Side-chain replacements in a minibinder against an ABC transporter ATP-binding protein

Target sequence: MSDISIQARGLKKSYNIGSDDIEVLHGIDLDIRSGEFVSIMGQSGSGKTTLMNLIGMLDRPSSGRIVINGIDVTGRPQKKLVEHRRRTVGFVFQQFHLIHSLTAYENVALPLVFAGEKEQRKIVEALERVDLSHRHGHKPSELSGGEQQRVAIARALVMRPDVLLADEPTGALDKETGEMIISLLRTLKEEMTVVMVTHNHDLAAMSDRIINLEDGKLKE

Starting binder: QKEKEEKFLEIVKEFLKKVGAEDLLDDVVKHVENVFKWIRELSKNLTPEDYEQIFILTLEFVAIEFGLPLKYSEAKEEAKKEIKKIF

Modelled complex:
Amino acid sequence: MSDISIQARGLKKSYNIGSDDIEVLHGIDLDIRSGEFVSIMGQSGSGKTTLMNLIGMLDRPSSGRIVINGIDVTGRPQKKLVEHRRRTVGFVFQQFHLIHSLTAYENVALPLVFAGEKEQRKIVEALERVDLSHRHGHKPSELSGGEQQRVAIARALVMRPDVLLADEPTGALDKETGEMIISLLRTLKEEMTVVMVTHNHDLAAMSDRIINLEDGKLKE
Amino acid sequence: QKEKEEKFLEIVKEFLKKVGAEDLLDDVVKHVENVFKWIRELSKNLTPEDYEQIFILTLEFVAIEFGLPLKYSEAKEEAKKEIKKIF
């Protein structure tokens, strides 16, 4: 199934909290095709962050099976997934976390620095992809909130992921600016799979498909 | 700077211990040291707030790169609090 990016079957997740086991995901069956822009919509406590972390290989399911980019990752130790995760998944967070004294270029470089890579071409390409080549030398104080989020997106793209996971990517933005960011994410589906987690139905409606998660189960 | 880097490394080590990932310590330290080297190569006067944000972001990269699960986000948030105490 070379056109399926993410496949989950009977995916369950429980946490042990004190003396209790709390099941957060109650059996998720899910396929996301390569090149889809999909929204996972749900309220606080629905399990959407838990599902996103499983898809991002940041956690392991309690039971079920999950295949990411053709590789069954269900039972593998996290240490053995490092290279696959690095090559496959980029993350966009709600807060920008830009370094104030660093330029946009320098902020985008951080994942490469962390990984010990020196390929400056990746930084230029990431900034081009978010339409900020002309702002590469600007610091966050010289950028609008939308431009700051574009820098944070470029930082997530710099490792050239096949899947971009965005956790409430417009939570720090006004409505109009947020819609422009979602439109940018939509353009990225031509090169990768985009999964956004949100509680905002209007923003989720801008994606190709809405997956509703309620009390750890998929709904219509 | 070196003192702050040592304090940050202790915070990272404690984070790995709390999430049961001490076996990753050597790999994590190598990646963290890439960031330390880069900071020294910058020809900028970074503020204490800049260092704090770099360290916080570095901790996020550790969590992502090494697949540390969401249920340990409390340990991650506690580590972020300890980072703020350095500065």

All structures and binding outcomes below were computed, not measured.

1. In the p.Glu49Lys + p.Gly67Gln + p.Pro69Ala mutant, the binder's predicted hold on the target was much weaker, and the starting binder remained the template. Loop residue Gln67 reached target Met57 and Gln78, but Ala69 gave up proline's packing against target Leu58 and Asp59. Lys49, in helix 3, found no steady partner. The loss could not be assigned to one replacement.

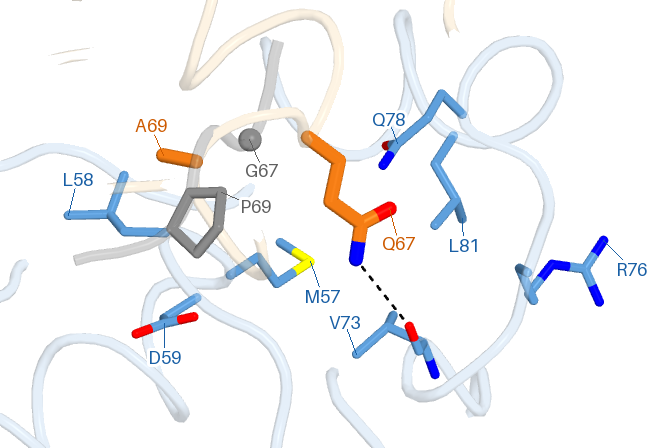
The p.Gly67Gln and p.Pro69Ala replacements near target Met57, Leu58, Asp59 and Gln78, with old side chains gray, new ones orange and target residues blue. Here and below, any dashes link polar atoms that lie close in one sampled model; the text follows the consensus of the predictions, so the two can differ.

2. The binder with p.Thr47Lys + p.Glu49Arg + p.Phe61Leu was predicted to match the template, which was kept. In helix 3, Leu61 covered the same hydrophobic target residues as phenylalanine: Leu110, Pro111 and Phe114. Positions 47 and 49 had only grazed the target, so their lost contacts probably mattered little.

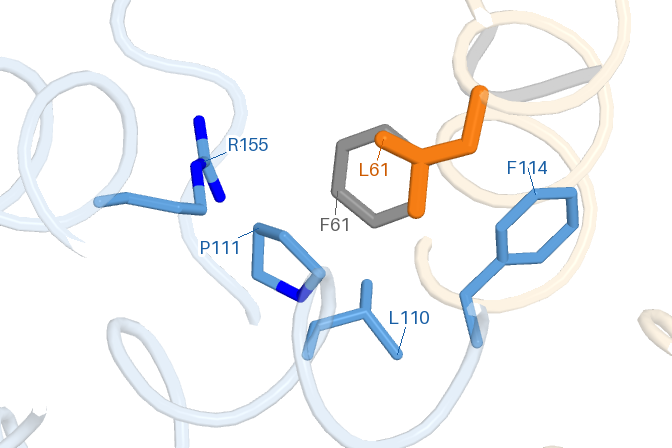
The p.Phe61Leu replacement beside target Leu110, Pro111 and Phe114.

3. For p.Asp50Gln, predicted affinity fell sharply, and the template stood. Asp50, in helix 3, had hydrogen-bonded to target Ser101 and the backbone of His100 and Ser101, while resting against Ile99. Glutamine retained only packing on Ser101. A short carboxylate apparently fitted this target loop better than a longer, neutral amide.

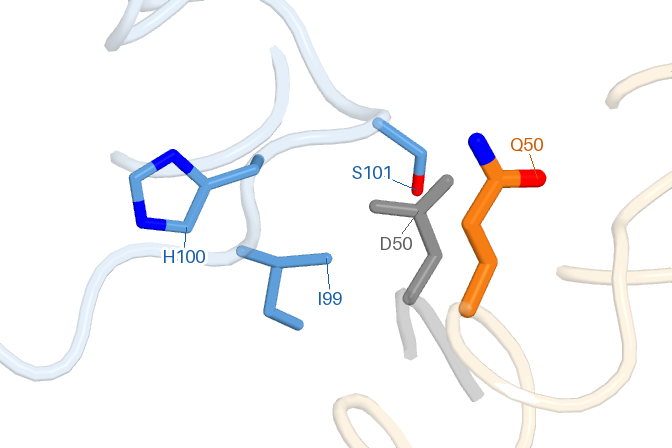
The p.Asp50Gln replacement beside target Ile99, His100 and Ser101.

4. The prediction for p.Gln53Leu + p.Ile54Val + p.Leu57Glu was a probable loss of affinity, and the mutant was discarded. Within helix 3, Leu53 made only glancing contacts and Val54 still met target Ile99. Position 57 moved from target Arg155 to Ile99, placing a charge against a hydrocarbon, a possible cost that was not tested alone.

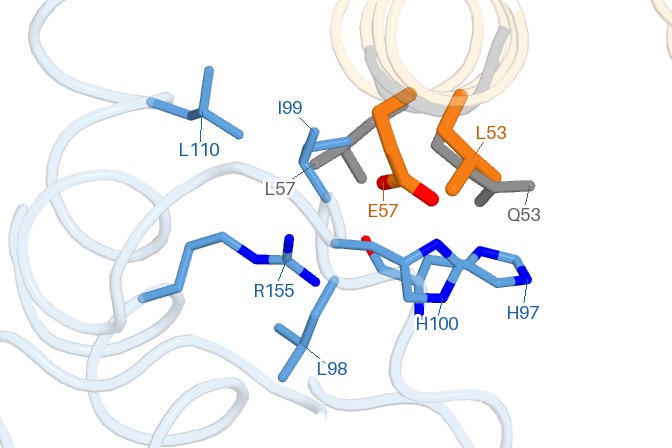
The p.Leu57Glu and p.Gln53Leu replacements near target Ile99, His100 and Arg155.

5. With p.Glu65Asp, the modelled hold on the target was essentially unchanged, as was the template. The shorter acid in helix 3 lost target Val82 but preserved the salt bridge to Arg86, the backbone hydrogen bond to Arg85 and contact with Phe114. Elsewhere, binder Asp50 lost its bond to target His100 without evident penalty.

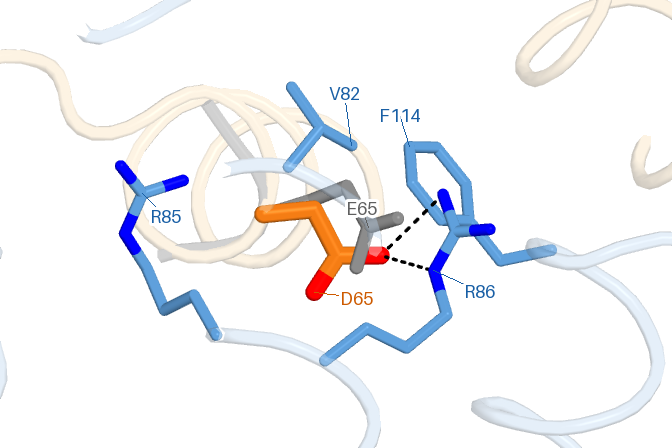
The p.Glu65Asp replacement among target Val82, Arg85, Arg86 and Phe114.

6. The binder with p.Glu60Gln + p.Phe61Leu + p.Pro69Ile was comparable to the template in predicted binding and was not adopted. Position 60 had no stable contact either way. Leu61 kept target Leu110 and Phe114 but lost Pro111, while Ile69 kept target Leu58 but lost Asp59. New packing by binder Val35 and Leu57 may have compensated.

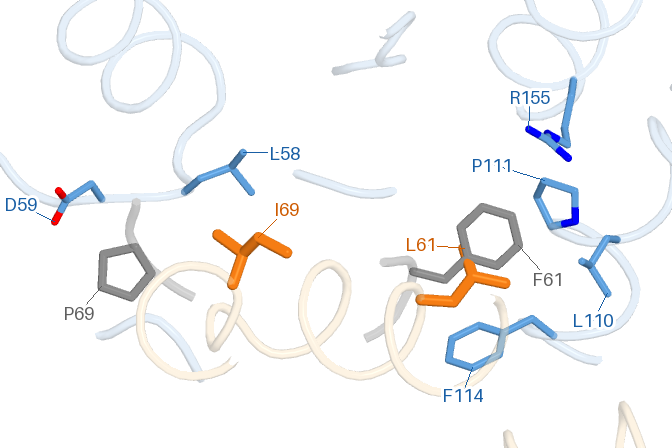
The p.Phe61Leu and p.Pro69Ile replacements near target Leu58, Asp59, Leu110 and Phe114.

7. For p.His31Asp, predicted affinity fell, so histidine was retained. This helix 2 position exchanged a hydrogen bond to target Arg86 for a salt bridge and still touched Phe114. Binder Asp27 also paired with target Lys79. These gains did not explain the decline, although a carboxylate may have been a poorer neighbour for the aromatic ring.

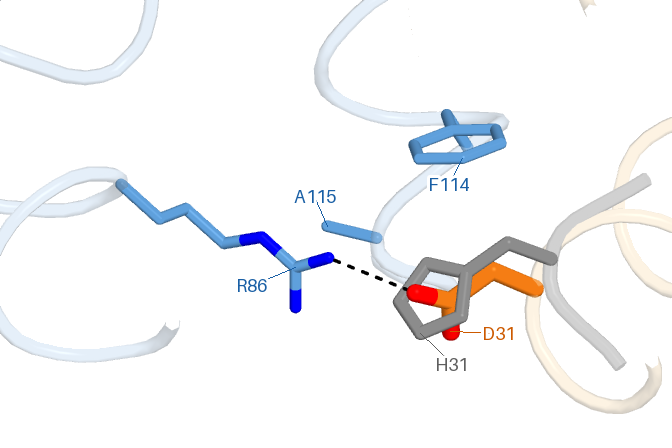
The p.His31Asp replacement beside target Arg86 and Phe114.

8. The prediction for p.Phe61His was a probable gain in affinity, and this mutant became the template. The smaller, more polar ring kept target Phe114 but released Leu110 and Pro111. Farther along helix 3, binder Gln53 and Ile56 now packed against target His97. Since other contacts disappeared, the benefit may have come from how the helix settled.

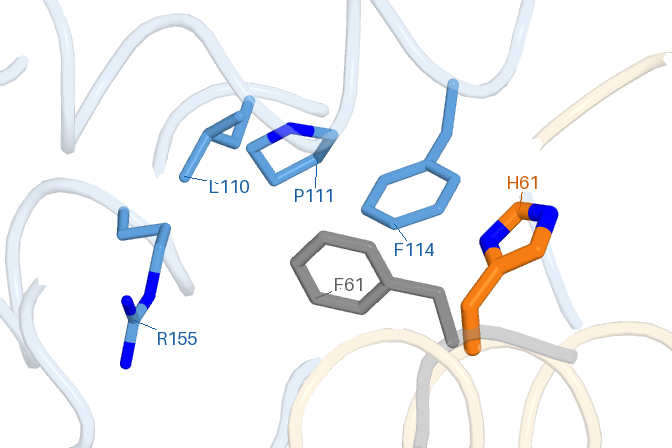
The p.Phe61His replacement beside target Leu110, Pro111 and Phe114.

9. In the p.Lys44Phe + p.Asp50Glu + p.Tyr72Phe mutant, the predicted hold was far weaker, and the template was kept. Phenylalanine could not reproduce loop residue Lys44's salt bridge to target Glu106 or its hydrogen bond to the Ser101 backbone. Glu50 lost aspartate's hydrogen bonds, Phe72 lost a faint contact with target Phe93, and the binder shifted. Either polar loss could have contributed.

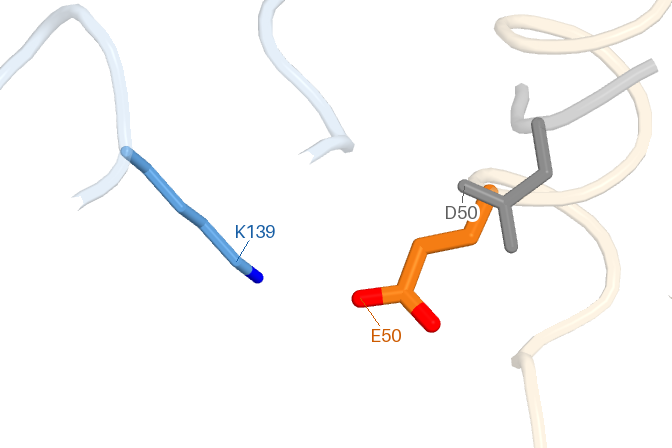
The p.Asp50Glu replacement with target Lys139, showing the old binder laid onto the new pose.

10. The binder with p.Trp38Tyr + p.Ile56Met + p.Ala63Ile was predicted to bind about as well as the template, which stayed. In helix 2, Tyr38 lost target Ala109 but preserved packing on Glu106, Leu110 and Val113, adding a hydrogen bond to the Glu106 backbone. Met56 maintained contact with target His97, and Ile63 reached Leu58, without net benefit.

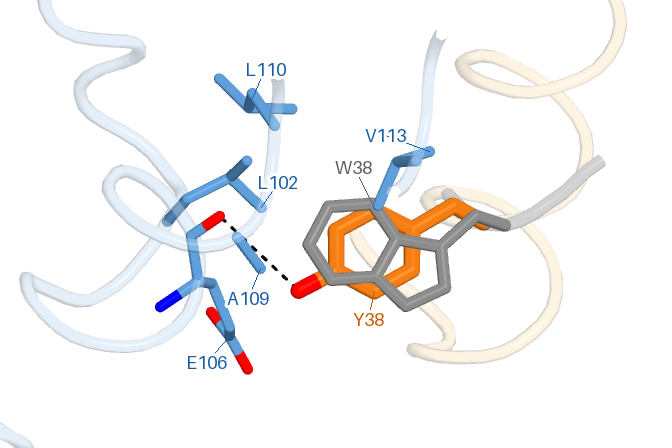
The p.Trp38Tyr replacement against target Glu106, Ala109, Leu110 and Val113.

11. For p.Asp50Ser, predicted affinity dropped steeply, and the mutant was rejected. Serine still hydrogen-bonded to target Ser101 but lost Ile99 and His100. The binder shifted, breaking its Lys44 salt bridge to target Glu106 and its packing on His97. A hydroxyl seemed insufficient to anchor this end of helix 3.

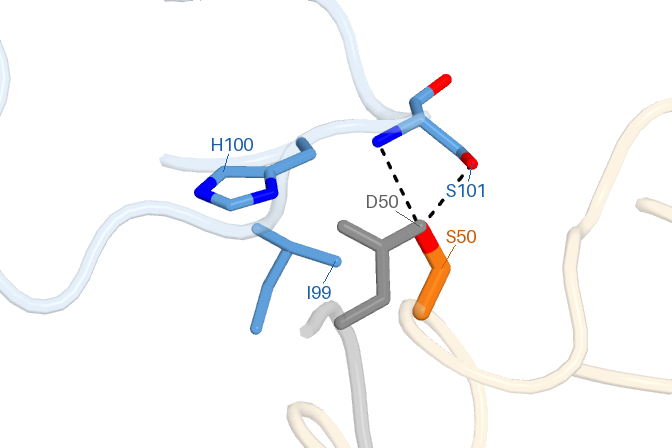
The p.Asp50Ser replacement beside target Ile99, His100 and Ser101.

12. The prediction for p.Asp50Leu was a large loss of affinity, leaving the template in place. Leucine, similar in shape to aspartate but nonpolar, touched target Ile99 and formed none of the hydrogen bonds. Together with the earlier mutants, this suggested that the site required both aspartate's length and its carboxylate.

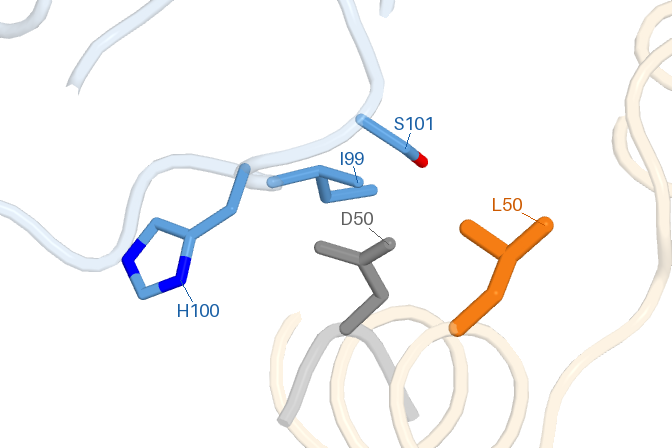
The p.Asp50Leu replacement beside target Ile99, His100 and Ser101.

13. In the p.Trp38Tyr + p.Gln53Asn + p.Glu65His mutant, the predicted hold was stronger, and all three replacements entered the template. Tyr38 again lay against target Glu106, Leu110 and Val113. Asn53 still packed on target His97 but moved its hydrogen bond from that residue to the Leu98 backbone. His65 surrendered the links to target Arg85 and Arg86, while binder Glu49 gained a hydrogen bond to target His100. No single replacement could be credited.

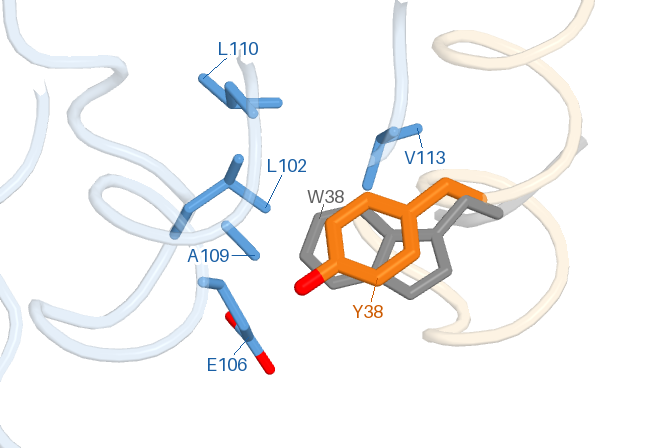
The p.Trp38Tyr replacement near target Leu102, Glu106, Leu110 and Val113.

14. The binder with p.Lys76Gly was predicted to be much weaker than the template and was set aside. Glycine removed helix 4's hydrogen bond to target Gln95. The binder shifted, and helix 2 lost contacts with target Val113 and Phe114. Glycine's poor helix propensity may have compounded the missing bond.

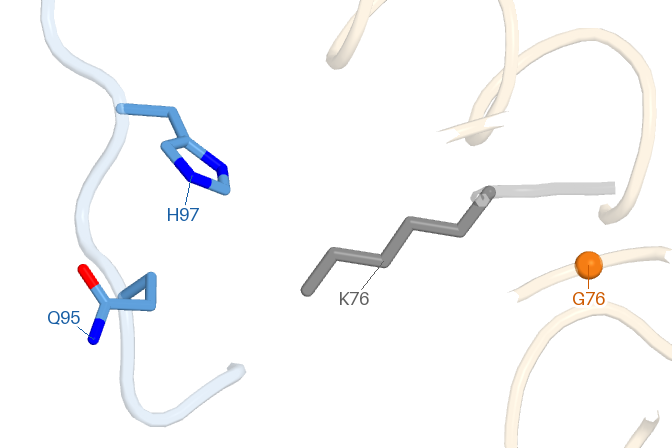
The p.Lys76Gly replacement near target Gln95 and His97.

15. For p.Ile39Val, predicted affinity stayed level, and isoleucine was retained. This helix 2 residue had merely brushed target Leu102, and the shorter valine made no lasting contact, consistent with a peripheral role.

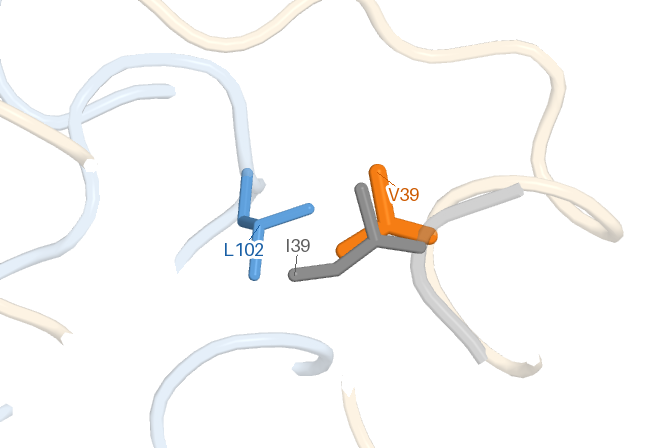
The p.Ile39Val replacement near target Leu102.

16. The prediction for p.Tyr38Asp + p.Leu42Phe + p.Gly67Asp was a severe loss of affinity, and the template stood. Asp38 kept only target Val113, abandoning Glu106 and Leu110, whereas Phe42 met Glu106 as leucine had. Asp67 gained a salt bridge to target Arg85. Exchanging an aromatic ring for an acid near target Glu106 was a plausible cause, though not an isolated one.

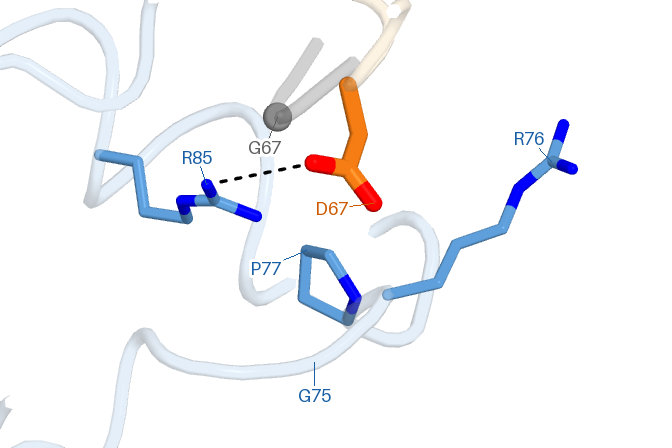
The p.Gly67Asp replacement near target Arg76, Pro77 and Arg85.

The best design overall was mutant 13, which carried p.Trp38Tyr + p.Gln53Asn + p.Phe61His + p.Glu65His and was predicted to bind better than the starting binder.

Final binder: QKEKEEKFLEIVKEFLKKVGAEDLLDDVVKHVENVFKYIRELSKNLTPEDYENIFILTLEHVAIHFGLPLKYSEAKEEAKKEIKKIF

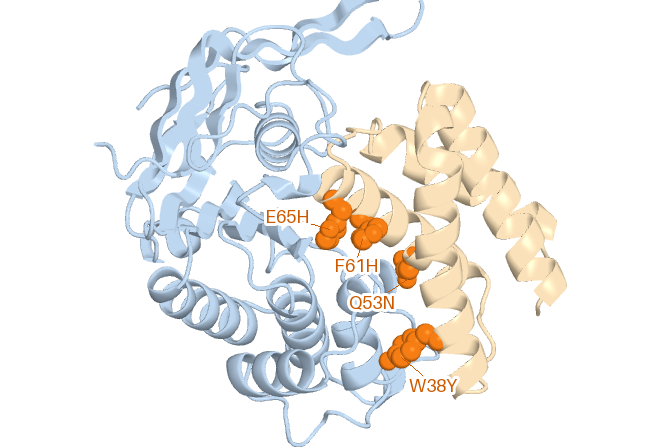
The final complex, with the target pale blue, the binder pale orange and side chains that differ from the start as orange spheres.

The predictions favored two polar binder residues above all: Asp50 at the target's Ile99–Ser101 loop and Lys76 at target Gln95. They also favored an aromatic residue at binder position 38 against target Glu106, Leu110 and Val113, and histidines at 31 and 61 beside target Phe114. In the final model, binder Lys44 paired with target Glu106, Asn53 and Ile56 met target His97, and Leu57 lay against target Ile99, Phe114 and Arg155.

The clearest replacements to avoid were glutamine, serine or leucine at binder position 50, glycine at 76 and aspartate at 31. Acids at 38 or 57, phenylalanine at 44, glutamate at 50 and larger residues at Gly67 were suspect, but appeared only in combinations. Added salt bridges were no guarantee of better predicted binding, and the best design did without the original one to target Arg86.